# Substitutions in an antibody Fv against a DUF6884 domain-containing protein

The target was a DUF6884 domain-containing protein, or possibly one domain of it: MEIGLVSCTKSKRDAAASPRDLYDESAFFRKAREYAETHHDDWYILSAKHGLLDPDGPPIDPYDDTLSGAPVARKRDWAQHVATQLQEEHILDDAERLVFHAGRDYYDELIPILTDIDATITTDTPTDGLQFGETLAWYNEQL

The starting Fv, numbered sequentially along each chain, was: VH: EVTLKESGPALVKPTQTLTLTCTFSGFSATGILFKVGWIRQPPGKALEWLANIWAEDVKAYNPSLKNRLTISKDTSKNQVVLTMTNMDPVDTATYYCARLGTRQRIVWGQGTMVTVSS VL: DIQMTQSPSSLSASVGDRVTITCLASEDISNRLAWYQQKPGKAPKLLIYAASVLRSGVPSRFSGSGSGTDYTLTISSLQPEDFATYYCQQNRNFPLTFGGGTKVEIK

Predicted complex (target, then binder):
């Protein structure tokens, strides 16, 4: 299976919403969500506060937690937590390819952990090295 | 392999309380992706959603039945339980439990027929 | 509550026919629509999620389309195993609601 992993964003609704809807005010998130829903077999949300989220899970409150600019130790602890969630939910059992719709603060520590768990899983970071405006343009060309 | 199986009485008298158990396997009752729902279908009629339960005991109920429904889970037994009070003949239906989620994760149980009559 | 109006309620068709079933939502559901197939005495089986995305293992003759309030299930060339009742279901808002169903019968 090909699995999309979409990061949370700073821009959030001002009231509780399902995870897929909480980040609707972010142009990045709306475009990444549309891409993941049309191109990947399944997709999940990477939350700085909650770790791995089901896009269709119960409503969650808005939050300010972020990995942007966080110390490496915090990002590594977060990444280990997410990797454990992916294993415990058996998402990695069927995964052949993980596609990260996220910045380096979310995937830099996570990808090595996942590779150590199963070296046969490939990982892609299609917007790596792009600035914010370039990222949006990239999604516009794909959608 | 993910499976769900409904169990409970086939016949209930009016005013009695129905208790249905969904026993599942192949996914975790404590996992963050845990989402199980109950749906019913009267004979020859459309499906009607009853209730969902998520991880951390978050719940939602059909508002037309809210005062009559209770959903819970027993993580040690891999079970979800639905209780419906004050049963009436119009509640005669096949009751399904289902694992809900993204498209590849959705799995339904086989259903159990419940008849409400005196 | 979001009402789902499904049409037709029944149809008769021959093997090889193109079959189209429509589902109208009472308000915008932003493609949060599923299509289910149900055979007599069986649980519903998911065919299509998010209006247009086929579940793995569903034959390519099934397709979903639409947006906003108007959605369509198409079977491009009806097969003997496709005689069933089809339901749409929205998951945009609670309560989750289903269409009334479309029974597809052999002509």
């Amino acid at each position: 299976m090909e699995i999309g992993l979409v990061s949370c964003t700073k821009s959030k609704r001002d009231a509780a919403a399902s995870p897929r809807d909480l980040y609707d005010e972010s142009a990045f998130f709306r475009k990444a969500r549309e891409y993941a829903e049309t191109h990947h077999d399944d997709w999940y949300i990477l939350s700085a506060k909650h770790g791995l989220l089901d896009p269709d899970g119960p409503p969650i409150d808005p939050y300010d937690d972020t990995l942007s600019g966080a110390p490496v130790a915090r990002k590594r602890d977060w990444a280990q937590h997410v990797a454990t969630q992916l294993q415990e939910e058996h998402i990695l059992d069927d995964a052949e390819r993980l596609v990260f719709h996220a910045g380096r603060d979310y995937y830099d520590e996570l990808i090595p952990i996942l590779t150590d768990i199963d070296a046969t899983i490939t990982t892609d970071t299609p917007t790596d090295g792009l600035q914010f405006g370039e990222t949006l343009a990239w999604y516009n060309e794909q959608l | 392999e993910v499976t769900l199986k409904e169990s409970g009485p086939a016949l209930v008298k009016p005013t009695q309380t129905l208790t249905l158990t969904c026993t599942f396997s192949g996914f975790s009752a404590t996992g963050i992706l845990f989402k199980v729902g109950w749906i019913r279908q009267p004979p020859g009629k459309a499906l009607e959603w009853l209730a969902n339960i998520w991880a951390e005991d978050v719940k939602a109920y059909n508002p037309s039945l809210k005062n009559r429904l209770t959903i819970s889970k027993d993580t040690s037994k891999n079970q979800v339980v639905l209780t419906m009070t004050n049963m009436d003949p119009v509640d005669t239906a096949t009751y399904y439990c289902a694992r809900l989620g993204t498209r590849q994760r959705i799995v339904w149980g086989q259903g159990t027929m419940v008849t409400v009559s005196s | 509550d979001i009402q789902m109006t499904q049409s037709p309620s029944s149809l008769s068709a021959s093997v090889g026919d193109r079959v189209t079933i429509t589902c109208l939502a009472s308000e915008d559901i932003s493609n949060r629509l599923a299509w289910y197939q149900q055979k007599p005495g069986k649980a519903p089986k998911l065919l299509i999620y998010a209006a247009s995305v086929l579940r793995s293992g569903v034959p390519s003759r099934f397709s979903g389309s639409g947006s906003g309030t108007d959605y369509t299930l198409t079977i491009s060339s009806l097969q003997p195993e496709d005689f069933a009742t089809y339901y749409c279901q929205q998951n945009r808002n609670f309560p989750l609601t289903f269409g009334g169903g479309t029974k597809v019968e052999i002509k």

Every structure described here, and every gain, loss or lack of change, was estimated by computation rather than measured.

Step 1. Heavy-chain I32Y/G101K enlarged two side chains. Ile32, in CDR-H1, had rested against target Leu52 and Glu89, with a backbone hydrogen bond to the latter, while Gly101, in CDR-H3, had only grazed target Asp54 and Asp56. Predicted affinity decreased, and the starting design was kept. The variant could not be placed reliably on the target. Crowding at either position was a possible cause, but there were no contacts to confirm it.

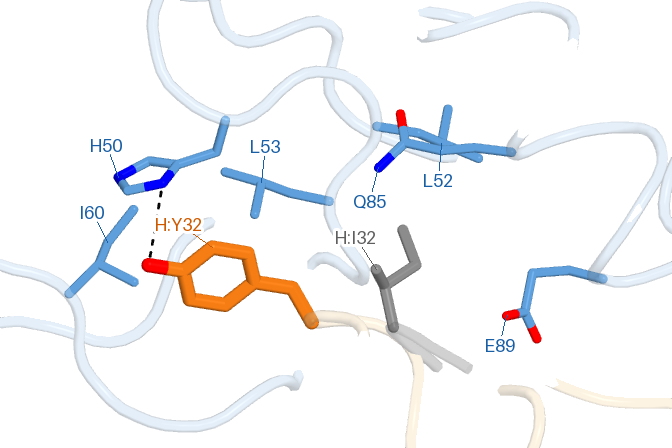
Heavy-chain I32Y near target Leu52, Gln85 and Glu89, with the old side chain in gray, the new one in orange and target residues in blue. Dashes in these pictures mark polar contacts in a single prediction; the text goes by what most predictions agree on, which may be fewer bonds.

Step 2. Heavy-chain T102S removed a methyl group from a CDR-H3 threonine that had hydrogen-bonded to target Asp42 and leaned on target Pro55. The predicted effect was strongly positive, making this the best design so far. Serine preserved the hydrogen bond and gave up the Pro55 contact. The smaller side chain may have let the loop settle more easily in this particular design, although the contacts alone did not explain so large a gain.

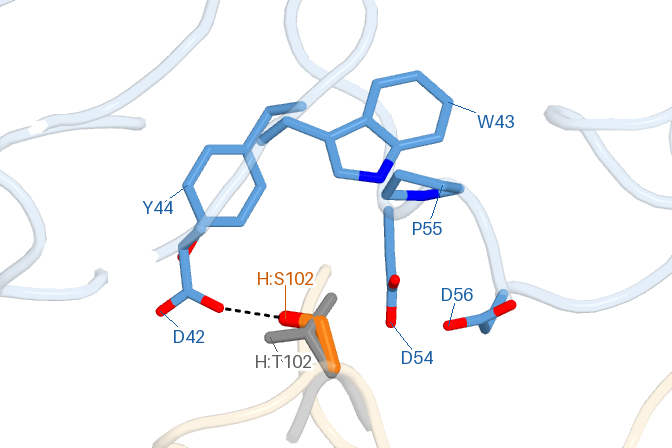
Heavy-chain T102S beside target Asp42, Tyr44 and Pro55.

Step 3. Heavy-chain I32P was paired with light-chain Y49K. Ile32 had contacted target Leu52 and Glu89, and Tyr49, a framework residue, had at this stage hydrogen-bonded to the backbone of target Asp41. Predicted affinity increased, and both substitutions were carried forward. Pro32 lay against target Leu52, Gln85 and Glu89, and Lys49 formed a salt bridge with target Asp56. The backbone hydrogen bond to Glu89 passed from position 32 to heavy-chain Leu33, and heavy-chain Arg103 gained a salt bridge with target Glu37. Proline may have stiffened CDR-H1 while lysine complemented an acidic surface, but their contributions could not be separated.

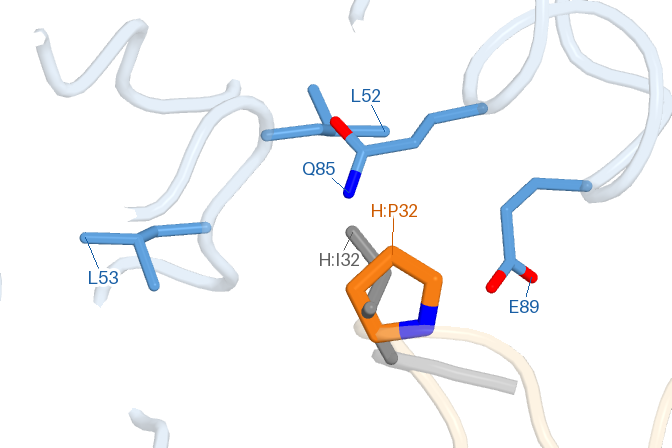
Heavy-chain I32P with target Leu52, Leu53, Gln85 and Glu89.

Step 4. The same positions changed again with heavy-chain P32V and light-chain K49Y. Pro32 had touched target Leu52, Gln85 and Glu89, and Lys49 had paired with target Asp56. The predicted effect was negative, so proline and lysine stayed. Valine reached the same residues as proline and made a backbone hydrogen bond to Glu89, but tyrosine only brushed target Glu37, His40 and Asp41. Losing the Asp56 salt bridge was a plausible cause, though a more flexible CDR-H1 could also have contributed.

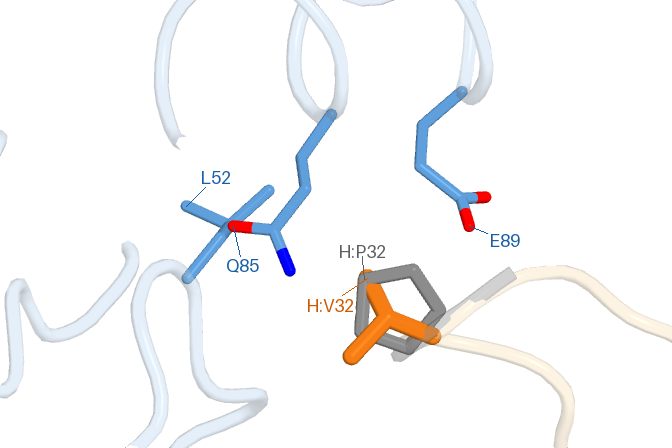
Heavy-chain P32V next to target Leu52, Gln85 and Glu89.

Step 5. Heavy-chain Q104S shortened a CDR-H3 residue that had lain against target Met1, Asp41 and Asp42. Its side chain had hydrogen-bonded to the Asp41 backbone, and its own backbone to Asp42. Predicted affinity was essentially unchanged, and glutamine was retained. Serine lost Asp41, but kept the Met1 contact and the backbone bond, and added a side-chain hydrogen bond to Asp42. One polar interaction apparently made up for another.

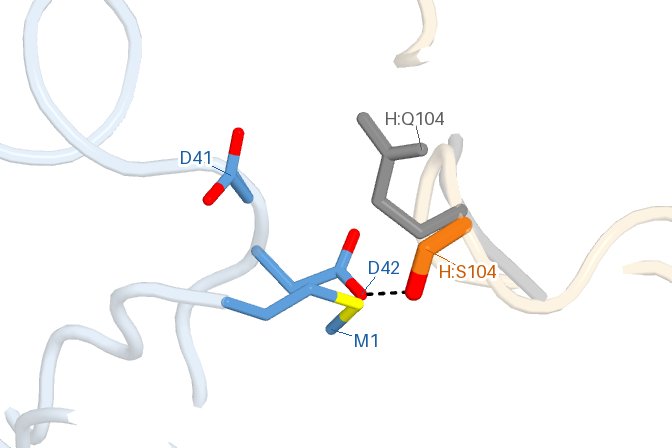
Heavy-chain Q104S alongside target Met1, Asp41 and Asp42.

Step 6. Heavy-chain S102T/R105K made two conservative changes in CDR-H3. Ser102 had by now been hydrogen-bonding to both target Asp42 and Tyr44. Arg105 had rested on that tyrosine and held target Glu89 through a salt bridge and a hydrogen bond to its backbone. Predicted affinity decreased sharply, and the pair was dropped. Thr102 still touched both partners but bonded only to Asp42, while Lys105 made no more than glancing contacts. Lysine keeps the charge of arginine but lacks its flat guanidinium group, which may have been needed to engage Tyr44 and Glu89 together.

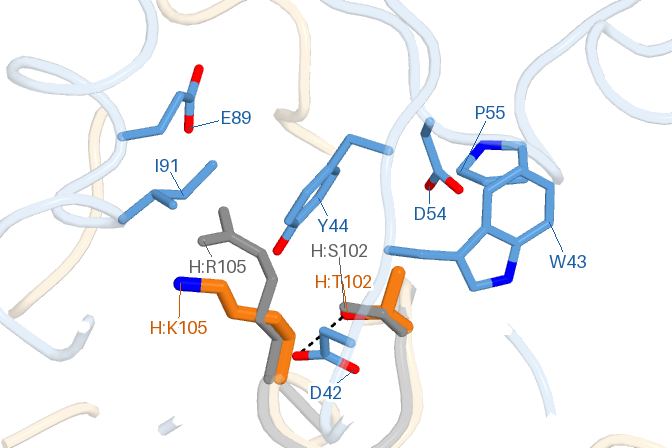
Heavy-chain S102T/R105K among target residues including Asp42, Tyr44 and Glu89.

Step 7. Heavy-chain S102T was next made alone, replacing the serine bonded to target Asp42 and Tyr44. The predicted effect was neutral, and serine remained. Threonine kept both hydrogen bonds, which suggested that the loss in step 6 came from R105K, alone or in combination with threonine. The large advantage of serine in step 2 did not recur, so the cost of the methyl group seemed to depend on the surrounding design.

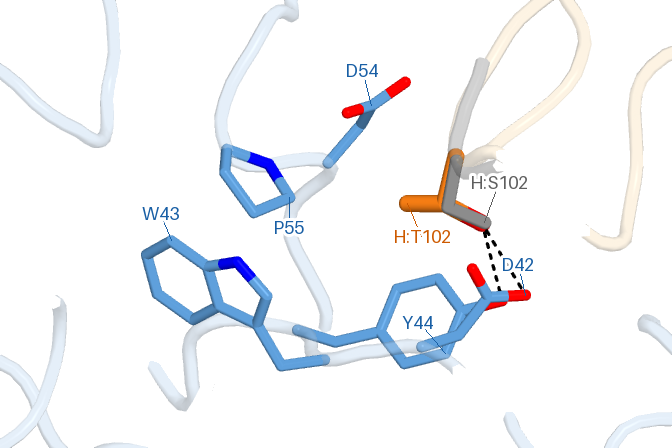
Heavy-chain S102T near target Asp42, Tyr44 and Pro55.

Step 8. Heavy-chain P32V/Q104K altered the proline that met target Leu52, Gln85 and Glu89 and the glutamine that met target Met1, Asp41 and Asp42. A large decrease in predicted affinity followed, and neither substitution was kept. Val32 no longer reached Leu52. Lys104 retained its neighbors but lost the hydrogen bond to the Asp41 backbone and formed no salt bridge with either aspartate. Target Glu37 also lost its bonds to heavy-chain Arg103 and its contact with light-chain Ala50. Several small losses may have added up, and the extra positive charge evidently did not offset them.

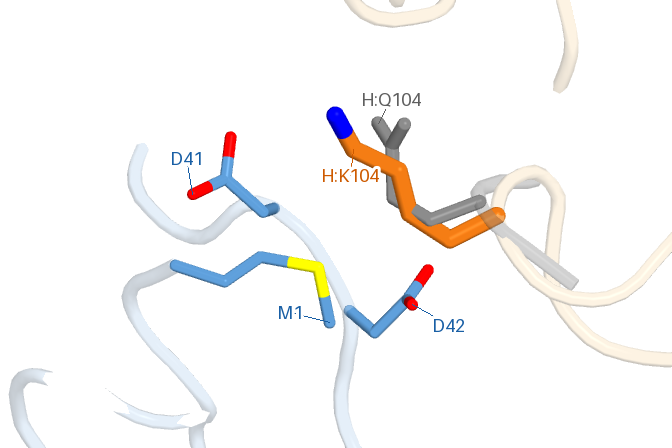
Heavy-chain Q104K beside target Met1, Asp41 and Asp42.

Step 9. Heavy-chain L33G removed a CDR-H1 side chain that had sat among target Tyr44, Leu52, Asp54 and Glu89, at a position whose backbone hydrogen-bonded to Glu89. The predicted effect was strongly negative, and leucine stayed. No dependable model of the complex emerged. Glycine probably left a nonpolar patch unfilled, and its backbone freedom may also have loosened the loop.

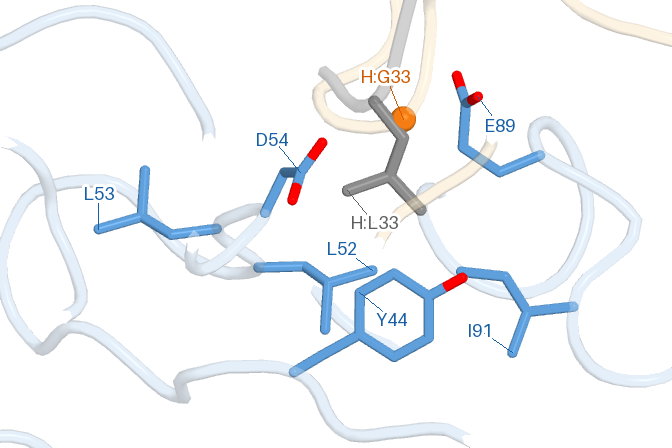
Heavy-chain L33G amid target Tyr44, Leu52, Asp54 and Glu89.

Step 10. Heavy-chain Q104Y was combined with light-chain R32D. Gln104 had contacted target Met1, Asp41 and Asp42. Arg32, in CDR-L1, had formed a salt bridge with target Asp21 while lying against the like-charged target Arg20. Predicted affinity decreased greatly, leaving the best design so far unchanged. The antibody shifted on the target, Tyr104 found no lasting partner, and Asp32 ended up near another negative charge, target Glu37. Heavy-chain Pro32 also lost target Leu52 and Gln85. The bulky ring, the charge reversal or both could have driven the shift.

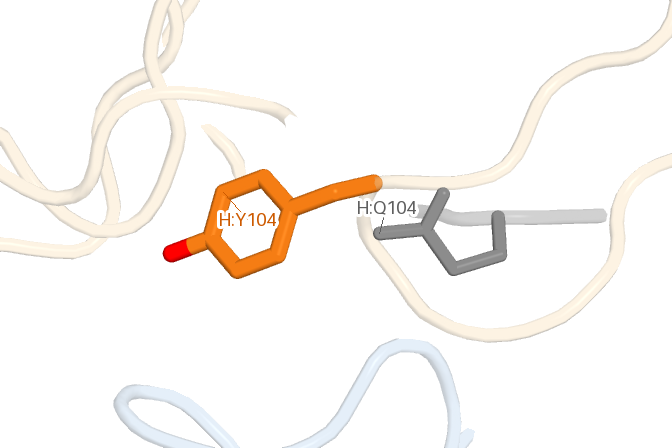
Heavy-chain Q104Y, with the old binder laid onto the new pose and no target residue near enough to be drawn.

Step 11. Heavy-chain S102P put a ring in place of the serine side chain that had hydrogen-bonded to target Asp42 and Tyr44. The substitution had a strongly negative predicted effect and was set aside. Proline touched Tyr44 but made neither bond. Since serine and threonine had performed alike in this design, the missing hydroxyl was a likely cause, possibly compounded by proline's constraint on the backbone.

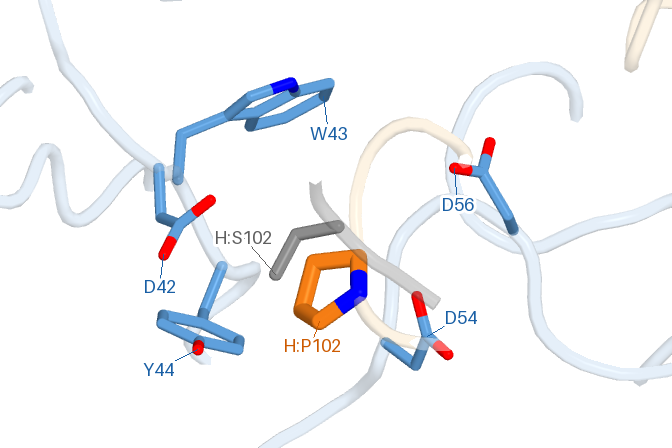
Heavy-chain S102P with target Asp42, Trp43 and Tyr44.

Step 12. Heavy-chain G31R/F34R introduced two arginines into CDR-H1, where both original residues had only skimmed target Glu89. Predicted affinity decreased steeply, and both substitutions were discarded. The variant had no reliable binding position, so the cause remained uncertain. Glycine and phenylalanine may have supported the shape of the loop despite contributing little direct contact.

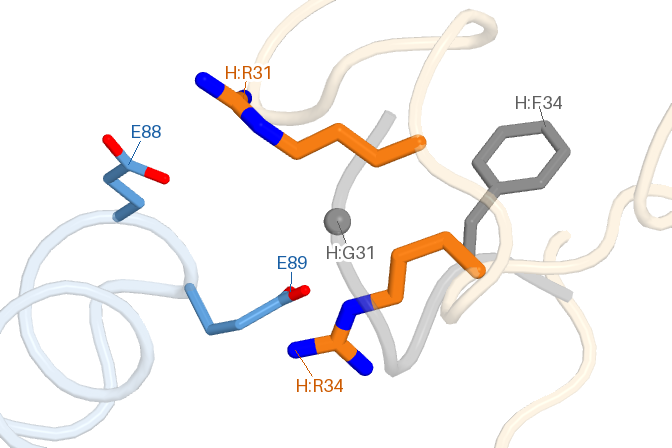
Heavy-chain G31R/F34R near target Glu88 and Glu89, with the variant laid onto the earlier design's pose.

Step 13. Heavy-chain K35Q neutralized a CDR-H1 lysine that had been in only marginal contact with target Asp54 and Asp56. Predicted affinity increased greatly, and the variant became the best design so far. Glutamine itself scarcely reached Asp54. Elsewhere, heavy-chain Leu33 gained contact with target Leu53, and heavy-chain Arg103 lost its bonds to target Glu37. These changes did not account for the gain, as both had also appeared in step 8. One possibility was that lysine had paid a cost for shedding water without forming a salt bridge in return.

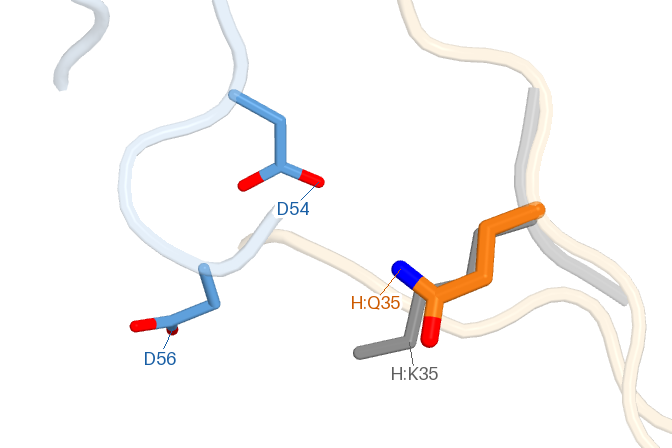
Heavy-chain K35Q next to target Asp54 and Asp56.

Step 14. Heavy-chain F34R came with light-chain R92Y. Phe34 had lightly touched target Glu89, and Arg92, in CDR-L3, had formed a salt bridge with target Asp21. The predicted effect was strongly negative, and neither was adopted. Arg34 gained a salt bridge with Glu89, but Tyr92 had no stable contact, and heavy-chain Ser102 lost its hydrogen bond to target Tyr44. The new ion pair apparently could not make up for the lost interactions, or for any structural role of the phenylalanine.

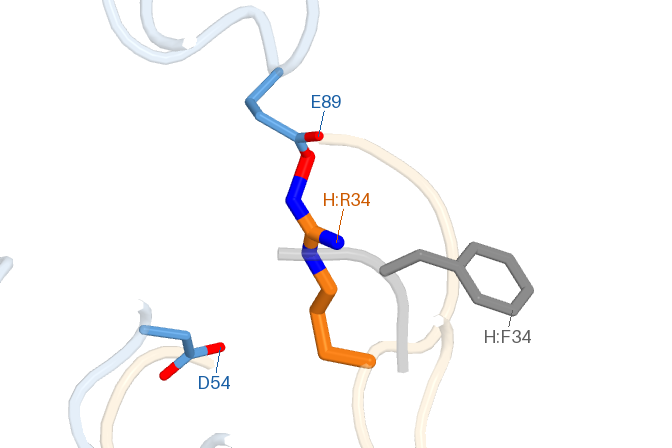
Heavy-chain F34R with target Asp54 and Glu89.

Step 15. Heavy-chain R103K changed a CDR-H3 arginine that had hydrogen-bonded to the backbones of target His40 and Asp41 and, through its own backbone, to target Asp42. Predicted affinity stayed about the same, and arginine was retained. Lysine reproduced these bonds, although heavy-chain Gln104 lost its bond to Asp41 and light-chain Val53 gained contact with target Glu37. A long, positively charged hydrogen-bond donor of either kind seemed sufficient here.

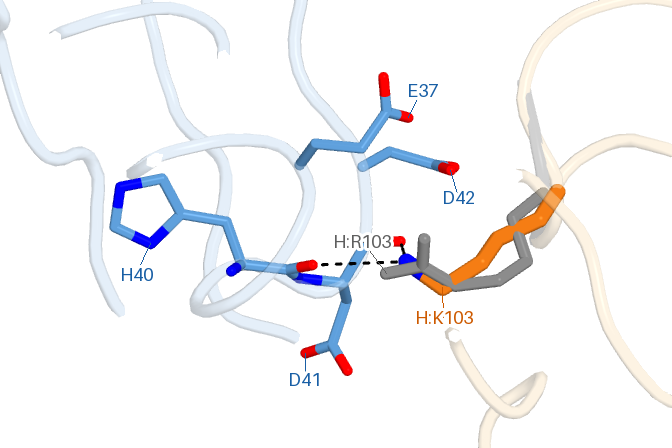
Heavy-chain R103K beside target Glu37, His40, Asp41 and Asp42.

The best design overall came from step 13. It carried heavy-chain I32P/K35Q/T102S and light-chain Y49K, with a confidently modelled interface and much higher predicted affinity than the start. Its sequence was: VH: EVTLKESGPALVKPTQTLTLTCTFSGFSATGPLFQVGWIRQPPGKALEWLANIWAEDVKAYNPSLKNRLTISKDTSKNQVVLTMTNMDPVDTATYYCARLGSRQRIVWGQGTMVTVSS VL: DIQMTQSPSSLSASVGDRVTITCLASEDISNRLAWYQQKPGKAPKLLIKAASVLRSGVPSRFSGSGSGTDYTLTISSLQPEDFATYYCQQNRNFPLTFGGGTKVEIK

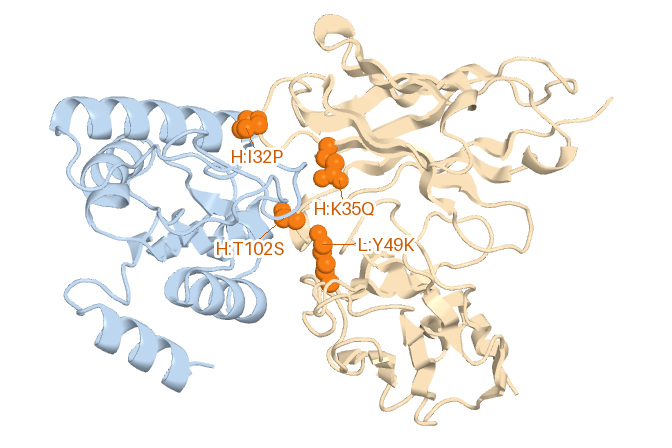
The final complex, with the target in pale blue, the binder in pale orange and side chains that differ from the start as orange spheres.

Against this largely acidic surface, the predictions favored a compact nonpolar contact supported by well-placed polar groups. In CDR-H1, that meant heavy-chain Pro32 and Leu33 on the patch around target Leu52 and Glu89, with neutral glutamine preferred to lysine at position 35. In CDR-H3, they favored a small hydroxyl-bearing residue at heavy-chain 102 for target Asp42 and Tyr44, arginine or lysine at 103, glutamine or serine at 104, and probably arginine specifically at 105. Light-chain Lys49 supplied a salt bridge to target Asp56, and light-chain Arg32 and Arg92 to target Asp21. Those three positions, like heavy-chain 32, were only ever changed alongside another, so their individual worth was less certain.

The predictions disfavored glycine at heavy-chain 33 and proline at heavy-chain 102. They also went against combinations that added bulk at heavy-chain 32 and 101, put lysine or tyrosine at heavy-chain 104, placed arginine at heavy-chain 31 or 34, or removed a light-chain salt bridge. They favored preserving positive charges that had definite partners, whereas a nearby acidic residue was not in itself a reason to add one.